# Antibody design against glycine cleavage system H protein

Our target is the glycine cleavage system H protein of Acinetobacter baumannii.

Target sequence: MNHPSELKYARTHEWVKIEGDLVITGITDHAQDELGDLVYVETPEVGSQVTAGEQAGVVESVKTASDIHAPVSGTVVEVNTDLEDDPDFVNEDPYGKGWIYKIKPDNIADVEKLLTNAEYEAGL

Starting antibody Fv, numbered sequentially along each chain: VH: EVTLKESGPALVKPTQTLTLTCTFSGFSVDISDVQAGWIRQPPGKALEWLANIYSLNGKKYNPSLKNRLTISKDTSKNQVVLTMTNMDPVDTATYYCARRDGLYFDVWGQGTMVTVSS VL: DIQMTQSPSSLSASVGDRVTITCLASEDVKDGLAWYQQKPGKAPKLLIYAADDLQSGVPSRFSGSGSGTDYTLTISSLQPEDFATYYCQQAGYFPWTFGGGTKVEIK

Predicted complex (target, then binder):
């Protein structure tokens, strides 16, 4: 399992990368490994509001489905449209090609409240 | 138990628009986050997947029909709705709505016959 | 689109027989495969999901096996209520596609 130290993590298995004033988010290497090969990723709608800890999307594999929770509150500004045809990018490269959506956070300081990689791994 | 029932049956003329509703019934039914789809079966032929709707209103359409199909939820009526434009006699089939559990259709409506003829 | 080739298209069998139905996918569908039973005038009923998982309430005489492109539904001891048409469905890739069906008739 690979959980980069430069990222922040939610207990519900989302990762966060800060890019300028935006948050990029997806599911962790642990989560994609537990799910297996994905068939569908449901993203939030661009322009919608998401609330920290509440459902923002879904990932579905051949065996199961799981909710994606927003790691911080804010407005969705971009979704990864490559996942419409290639949901496997989430399995292959969860922190790169497997990014799911971007948030303009209500308060960027909320990212500091998320888990470090060590804290995230300790709760696994 | 949840049950599903399609509207119909329907007789439609070529070029007309078909609208089908799928009503969810049962104790405590609320379809706001339901996952559902539509499948059709021409007489004596195999099943054909048409469209899915997801818990957050994400949608997938069969690409051979995508310009003709619209799927939506009407949560005030506990209905999933399919609209199909420019009907043709080859679209004559039984149309099923079904609930999804993940990738698989675990509860089906009884089906409704749609006949397209002049 | 992934083509699902089902064989045989029909078969005749007696109560108590072991019945095997096959479904061949044109590409690897990653165990994203379901089997449905359909009786005349009725909607399909889910039997097997994820290639080999038995749906709740389905008798244990039904089983699924296979992987990749080759999948099999087995009825270990055919019962009178099992005379129906059986369909496979792949859900590994969109669009989801069904096999042509296998009609199981009483001999």
């Amino acid at each position: 399992m690979n959980h980069p130290s430069e990222l922040k993590y939610a207990r519900t298995h989302e990762w966060v990368k800060i890019e300028g004033d935006l948050v990029i988010t997806g599911i962790t290497d642990h989560a994609q490994d537990e799910l297996g090969d994905l068939v569908y990723v449901e993203t939030p709608e661009v322009g919608s509001q998401v609330t920290a800890g509440e459902q923002a999307g879904v990932v579905e594999s051949v065996k199961t489905a799981s909710d994606i929770h927003a790691p911080v509150s804010g407005t969705v500004v971009e979704v990864n449209t490559d996942l419409e045809d290639d949901p496997d990018f989430v399995n292959e490269d969860p922190y790169g090609k497997g990014w799911i959506y971007k948030i303009k956070p209500d308060n960027i300081a909320d990212v500091e409240k998320l888990l470090t990689n060590a804290e995230y791994e300790a709760g696994l | 138990e949840v049950t599903l029932k399609e509207s119909g049956p329907a007789l439609v003329k070529p070029t007309q628009t078909l609208t089908l509703t799928c009503t969810f019934s049962g104790f405590s039914v609320d379809i706001s986050d339901v996952q559902a789809g539509w499948i059709r079966q021409p007489p004596g032929k195999a099943l054909e997947w048409l469209a899915n709707i997801y818990s957050l209103n994400g949608k997938k359409y069969n690409p051979s029909l995508k310009n003709r199909l619209t799927i939506s939820k009407d949560t005030s009526k506990n209905q999933v709705v399919l609209t199909m434009t420019n009907m043709d006699p080859v679209d004559t089939a039984t149309y099923y709505c079904a609930r999804r559990d993940g990738l698989y259709f675990d509860v089906w409506g009884q089906g409704t016959m749609v006949t397209v003829s002049s | 689109d992934i083509q699902m080739t089902q064989s045989p298209s029909s078969l005749s069998a007696s109560v108590g027989d072991r019945v095997t139905i096959t479904c061949l996918a044109s590409e690897d569908v990653k165990d994203g495969l379901a089997w449905y039973q359909q009786k005349p005038g009725k909607a399909p009923k889910l039997l097997i999901y994820a290639a080999d998982d038995l749906q709740s309430g389905v008798p244990s005489r039904f089983s699924g096996s296979g992987s990749g492109t080759d999948y099999t539904l087995t009825i270990s001891s055919l019962q009178p209520e099992d005379f129906a048409t059986y369909y496979c469905q792949q859900a590994g890739y969109f669009p989801w596609t069904f096999g042509g069906g296998t009609k199981v008739e009483i001999k």

Every structure and every effect on binding that follows is a computed prediction, not a measurement.

## Design 1

We begin with heavy Gly102His, and predicted binding is preserved. This CDR-H3 glycine only grazes target Glu60. Histidine rests against target Glu60, Lys63, Thr64 and Ala65 and hydrogen-bonds to the backbone at Ser61 and Thr64. But heavy Tyr54, Asn57 and Leu103 give up contacts, which may cancel the gain. We keep the baseline.

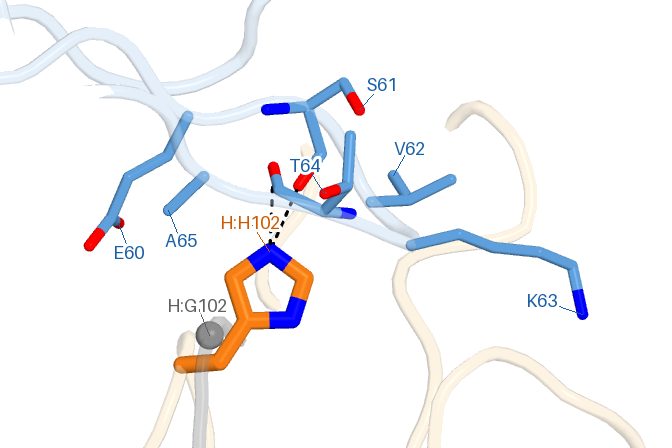
Heavy Gly102His beside target Glu60 through Ala65, with the old side chain gray, the new one orange and the target blue. Dashes in these pictures mark polar contacts in a single prediction; the text goes by what most predictions agree on, which may be fewer bonds.

## Design 2

Heavy Leu56Arg + heavy Lys60Tyr + light Lys30His seems to hurt predicted binding badly. In the baseline, heavy Leu56 lies against target Glu42 and Gln55 through Gly57, heavy Lys60 meets target Tyr40, and light Lys30 pairs with target Asp88. The mutant cannot be placed reliably, so we discard it without knowing which substitution is responsible.

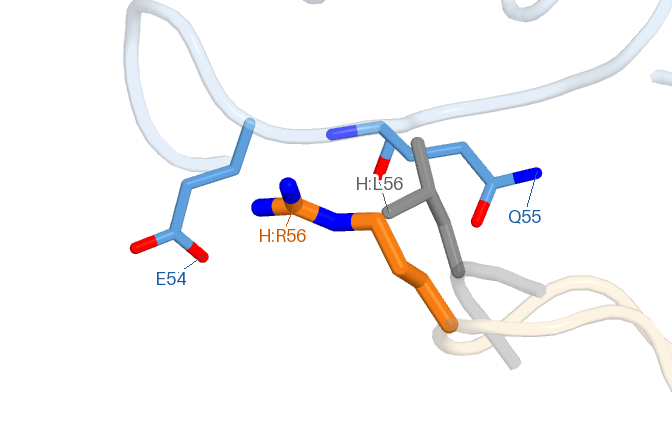
Heavy Leu56Arg near target Glu54 and Gln55, with the old binder overlaid on the new pose.

## Design 3

The sequence containing heavy Ser55Trp + heavy Leu56Ala + light Gly92Trp is predicted to bind far more loosely. It removes the serine hydroxyl that bonds to target Glu42, trims the leucine, and adds bulk where glycine skims target Val39. Crowding is plausible, but the new pose is too uncertain to tell us. The baseline stays.

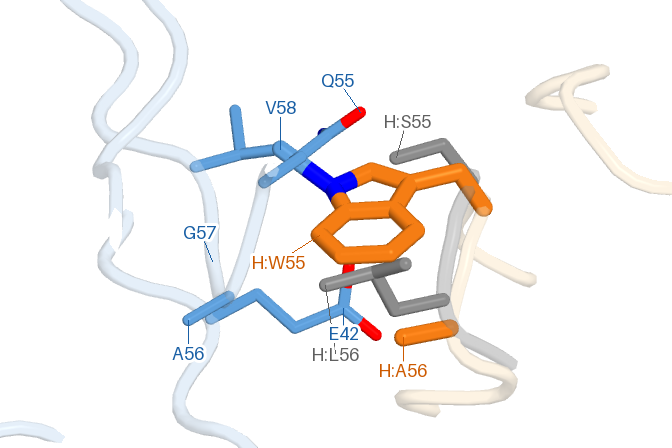
Heavy Ser55Trp + Leu56Ala beside target Glu42 and Gln55 through Val58.

## Design 4

Next is heavy Lys59Phe, and the prediction is weaker binding than the baseline. Either side chain at this CDR-H2 position merely brushes target Tyr40. The light chain even gains contacts, including a salt bridge from its Lys30 to target Asp37, so the contacts don't explain the decline. We keep lysine.

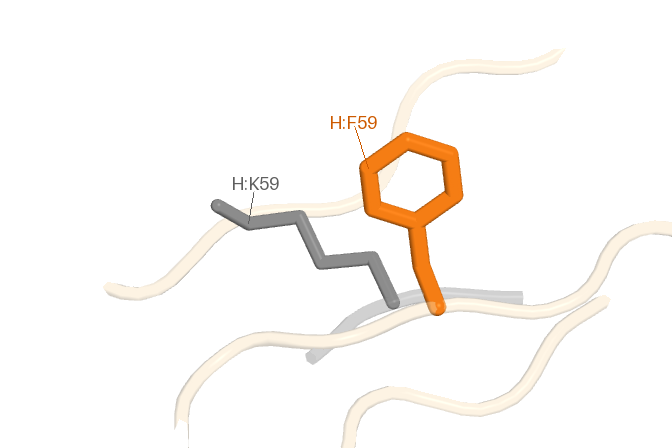
Heavy Lys59Phe, with no target residue close enough to draw.

## Design 5

After heavy Lys60Arg + heavy Gly102Asn + light Lys30Arg, modelled binding is on par with the baseline. Heavy Arg60 adds a salt bridge to target Asp85, and heavy Asn102 hydrogen-bonds to the backbone of target Lys63. Light Arg30, however, trades the salt bridge with target Asp88 for a bond to the backbone of target Leu38. Gains and losses may balance, and nothing carries forward.

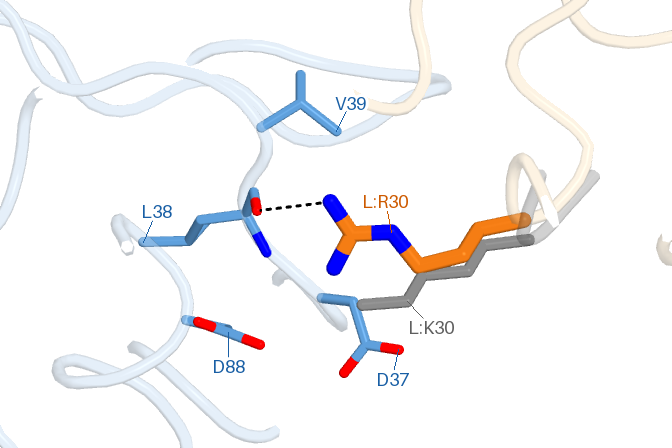
Light Lys30Arg beside target Asp37, Leu38, Val39 and Asp88.

## Design 6

For heavy Lys60Arg alone, predicted binding is steady. Like lysine, arginine leans on target Tyr40 and hydrogen-bonds to the backbone of target Glu84, so either long, positive side chain seems to serve. It adds packing against that glutamate while contacts slip elsewhere, and lysine stays.

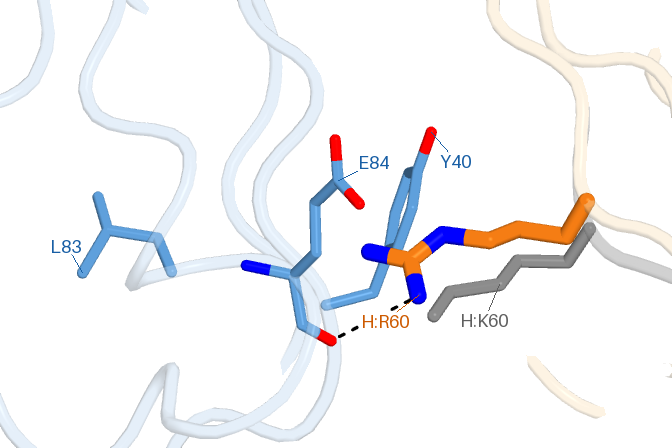
Heavy Lys60Arg beside target Tyr40, Leu83 and Glu84.

## Design 7

Now take heavy Gln35Arg + Leu56Ala + Gly102Ile; computed binding is preserved. Heavy Arg35, in CDR-H1, forms a salt bridge with target Glu60, which glutamine hardly reaches, and heavy Ile102 meets target Lys63 and Thr64. Meanwhile alanine gives up leucine's packing, and CDR-H2 loses hydrogen bonds to target Glu42. One loop's loss may mask another's gain. The baseline stands.

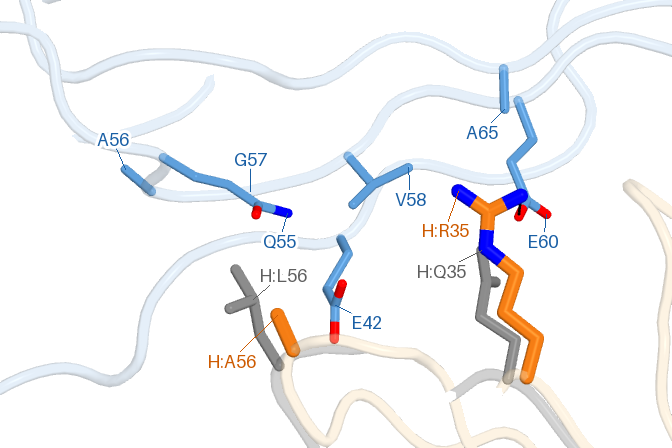
Heavy Gln35Arg + Leu56Ala with target Glu42, Gln55 through Val58, and Glu60.

## Design 8

The heavy Tyr104Ala change seems to do little to predicted binding. We lose tyrosine's hydrogen bond to the backbone of target Val62, and alanine makes no lasting contact. New packing, of heavy Leu103 on target Lys63 and light Ala50 on target Val62, may compensate. We retain tyrosine.

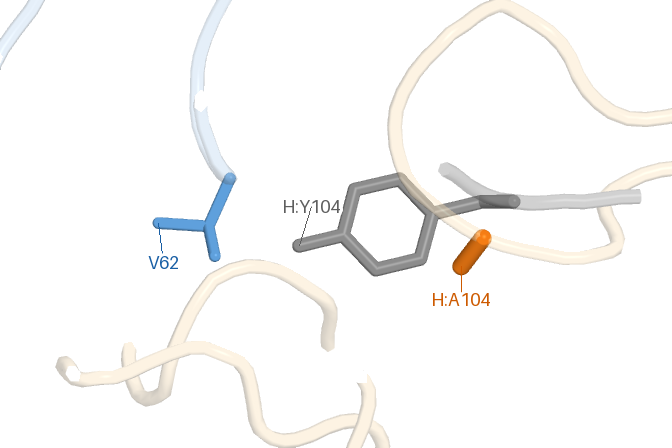
Heavy Tyr104Ala beside target Val62.

## Design 9

The sequence containing heavy Ser55Ala is expected to bind more loosely. Serine donates a hydrogen bond to target Glu42, and alanine has no hydroxyl to offer. That is probably only part of the explanation, because designs 7 and 8 lose the same bond with no net penalty. Serine stays.

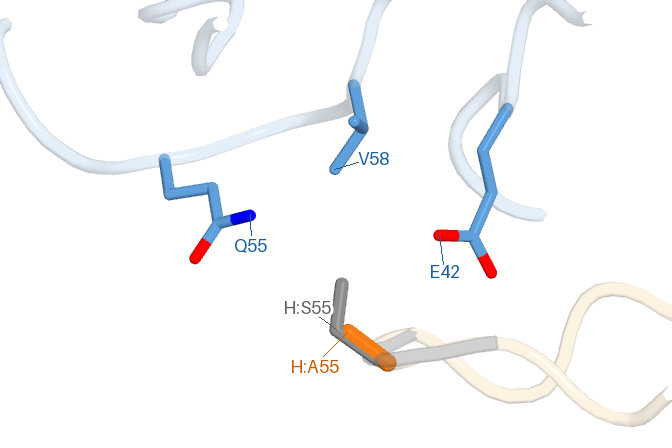
Heavy Ser55Ala beside target Glu42, Gln55 and Val58.

## Design 10

Next is heavy Gln35Thr, and the prediction is improved binding over the baseline. Glutamine only grazes target Glu60, and the shorter threonine has no stable target contact. Heavy Leu103 shifts from target Val39 and Ser61 toward Lys63 and Thr64. The effect may therefore be indirect, through the way CDR-H3 settles. This becomes our baseline.

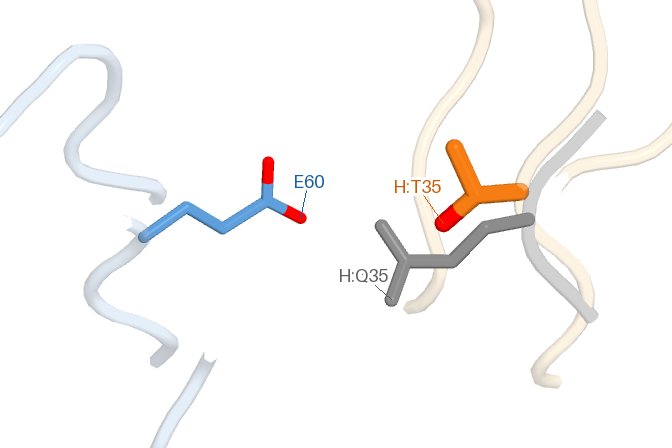
Heavy Gln35Thr near target Glu60.

## Design 11

After heavy Tyr54Phe + heavy Gly102Asn + light Asp53Asn, modelled binding is better than the baseline's. Phenylalanine keeps the aromatic contact with target Tyr40, while heavy Asn102, like the glycine before it, has no steady target partner. Neutralizing light Asp53 removes its salt bridge to target Lys63, but light Asp31 picks up that lysine. We cannot credit any single substitution, and all three carry forward.

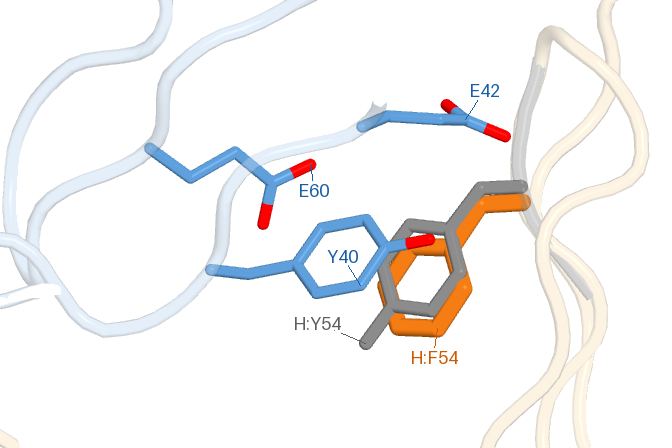
Heavy Tyr54Phe beside target Tyr40, Glu42 and Glu60.

## Design 12

For heavy Thr35Arg, predicted binding is higher. Where threonine falls short, arginine lies against target Glu60 and forms a salt bridge, so length and positive charge probably suit this acidic spot. Heavy Asn102 now bonds to the backbone of target Ser61 and Thr64, although heavy Leu103 sheds some packing. Recall this arginine in design 7, where the accompanying substitutions may have hidden its value. We adopt it.

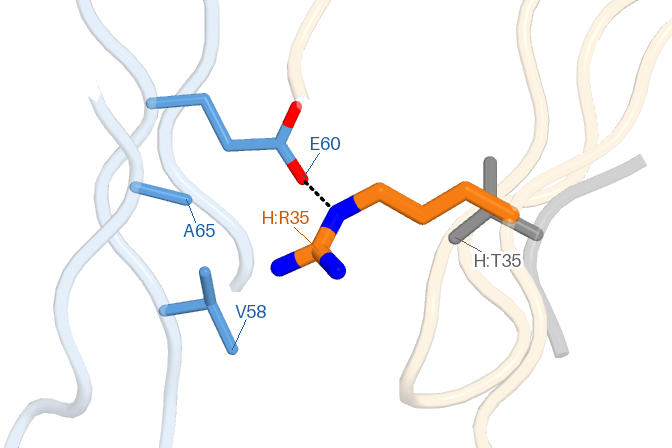
Heavy Thr35Arg beside target Val58, Glu60 and Ala65.

## Design 13

Now take heavy Phe54Met + heavy Leu56Lys + light Ala91Tyr; computed binding is sharply diminished. Methionine holds target Tyr40 but loses Glu60. Lysine hydrogen-bonds to target Gln55 but gives up leucine's packing across the strands. Light Tyr91 gains contact with target Val62, yet heavy Lys60 and Asn102 lose hydrogen bonds. Poorer packing may outweigh the additions, though we cannot separate the substitutions. The baseline stays.

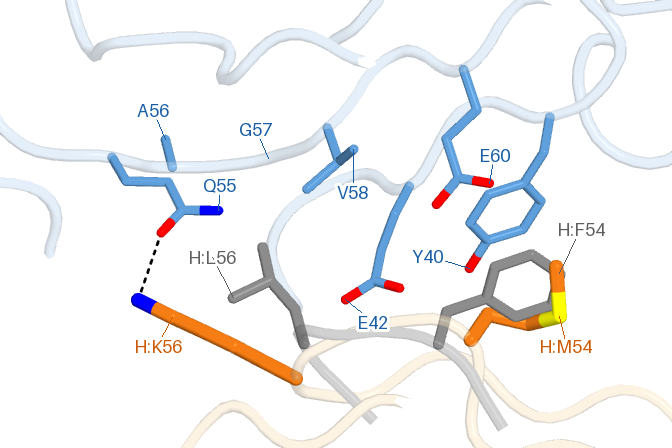
Heavy Phe54Met + Leu56Lys with target Tyr40, Glu42, Gln55 through Val58, and Glu60.

## Design 14

The light Lys30Arg change seems to leave predicted binding about where it is. Both CDR-L1 side chains touch target Asp37, hydrogen-bond to the backbone of target Leu38 and pair with target Asp88. Arginine apparently does the same job, so we keep lysine.

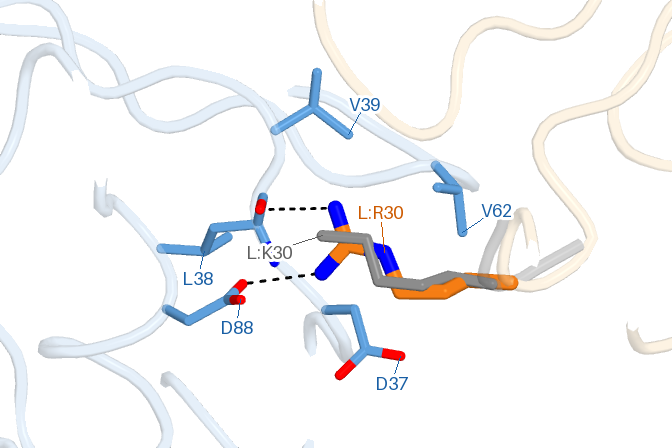
Light Lys30Arg with target Asp37, Leu38, Val39, Val62 and Asp88.

## Design 15

The sequence containing heavy Leu56Arg + light Val29Tyr + light Trp96Val is predicted to bind far more loosely. Arginine forms a salt bridge with target Glu42, but in a different pose, leaving target Gln55 and Gly57 for Tyr40 and Glu60. Neither new light residue holds the target, and the old tryptophan only skims target Val39, so these substitutions may disturb the antibody's own loops. We keep the baseline.

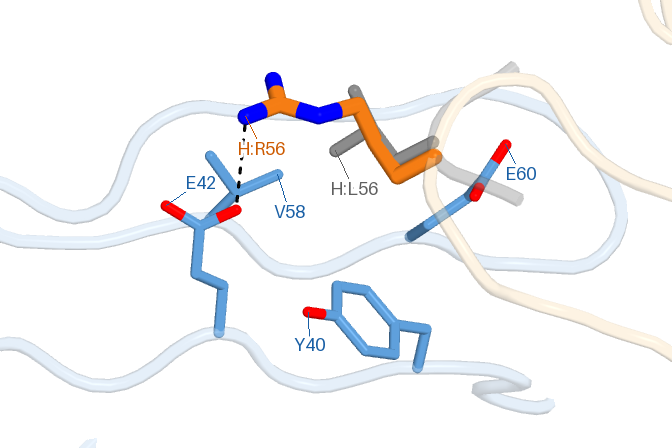
Heavy Leu56Arg near target Tyr40, Glu42, Val58 and Glu60, with the old binder overlaid on the new pose.

## What this target wants

Our best is design 12, carrying heavy Gln35Arg + heavy Tyr54Phe + heavy Gly102Asn + light Asp53Asn. Its interface is confidently modelled, and its predicted binding is far better than at the start.

Final sequence: VH: EVTLKESGPALVKPTQTLTLTCTFSGFSVDISDVRAGWIRQPPGKALEWLANIFSLNGKKYNPSLKNRLTISKDTSKNQVVLTMTNMDPVDTATYYCARRDNLYFDVWGQGTMVTVSS VL: DIQMTQSPSSLSASVGDRVTITCLASEDVKDGLAWYQQKPGKAPKLLIYAADNLQSGVPSRFSGSGSGTDYTLTISSLQPEDFATYYCQQAGYFPWTFGGGTKVEIK

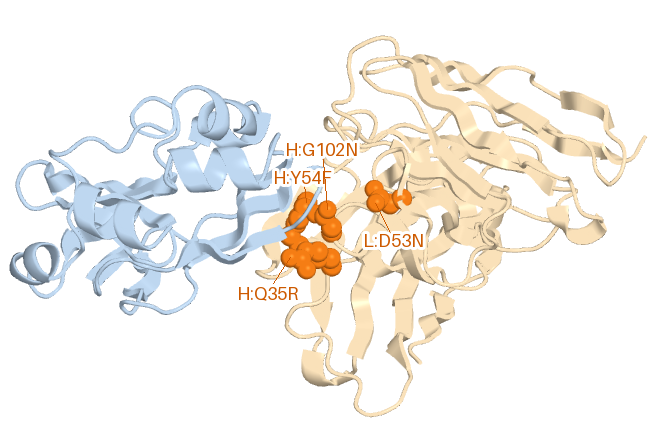
The final complex, with the target pale blue, the binder pale orange and side chains that differ from the start as orange spheres.

So what do the predictions favor? First, long positive side chains facing the acidic surface: heavy Arg35 and Arg100 at target Glu60, and light Lys30 at target Asp88. Arginine serves about as well as lysine at light 30, and also at heavy 60, which reaches the backbone of target Glu84.

Second, they favor hydrophobic cover for the target's strands: heavy Phe54 and light Phe94 on target Tyr40, heavy Leu103 on target Val39, and heavy Leu56 across target Gly57 and Val58. Hydrogen bonds complete the fit, from the backbone of heavy 56 through 58 to target Glu42, and from heavy Asn102 to the backbone of target Ser61 and Thr64. Heavy Tyr104 appears more dispensable.

Finally, they favor keeping heavy Ser55 and Lys59, though neither has a firm target contact in the final model, and avoiding combinations that replace heavy Leu56 while altering light-chain loops. Every large predicted loss has that pattern, although the leucine is never tested alone.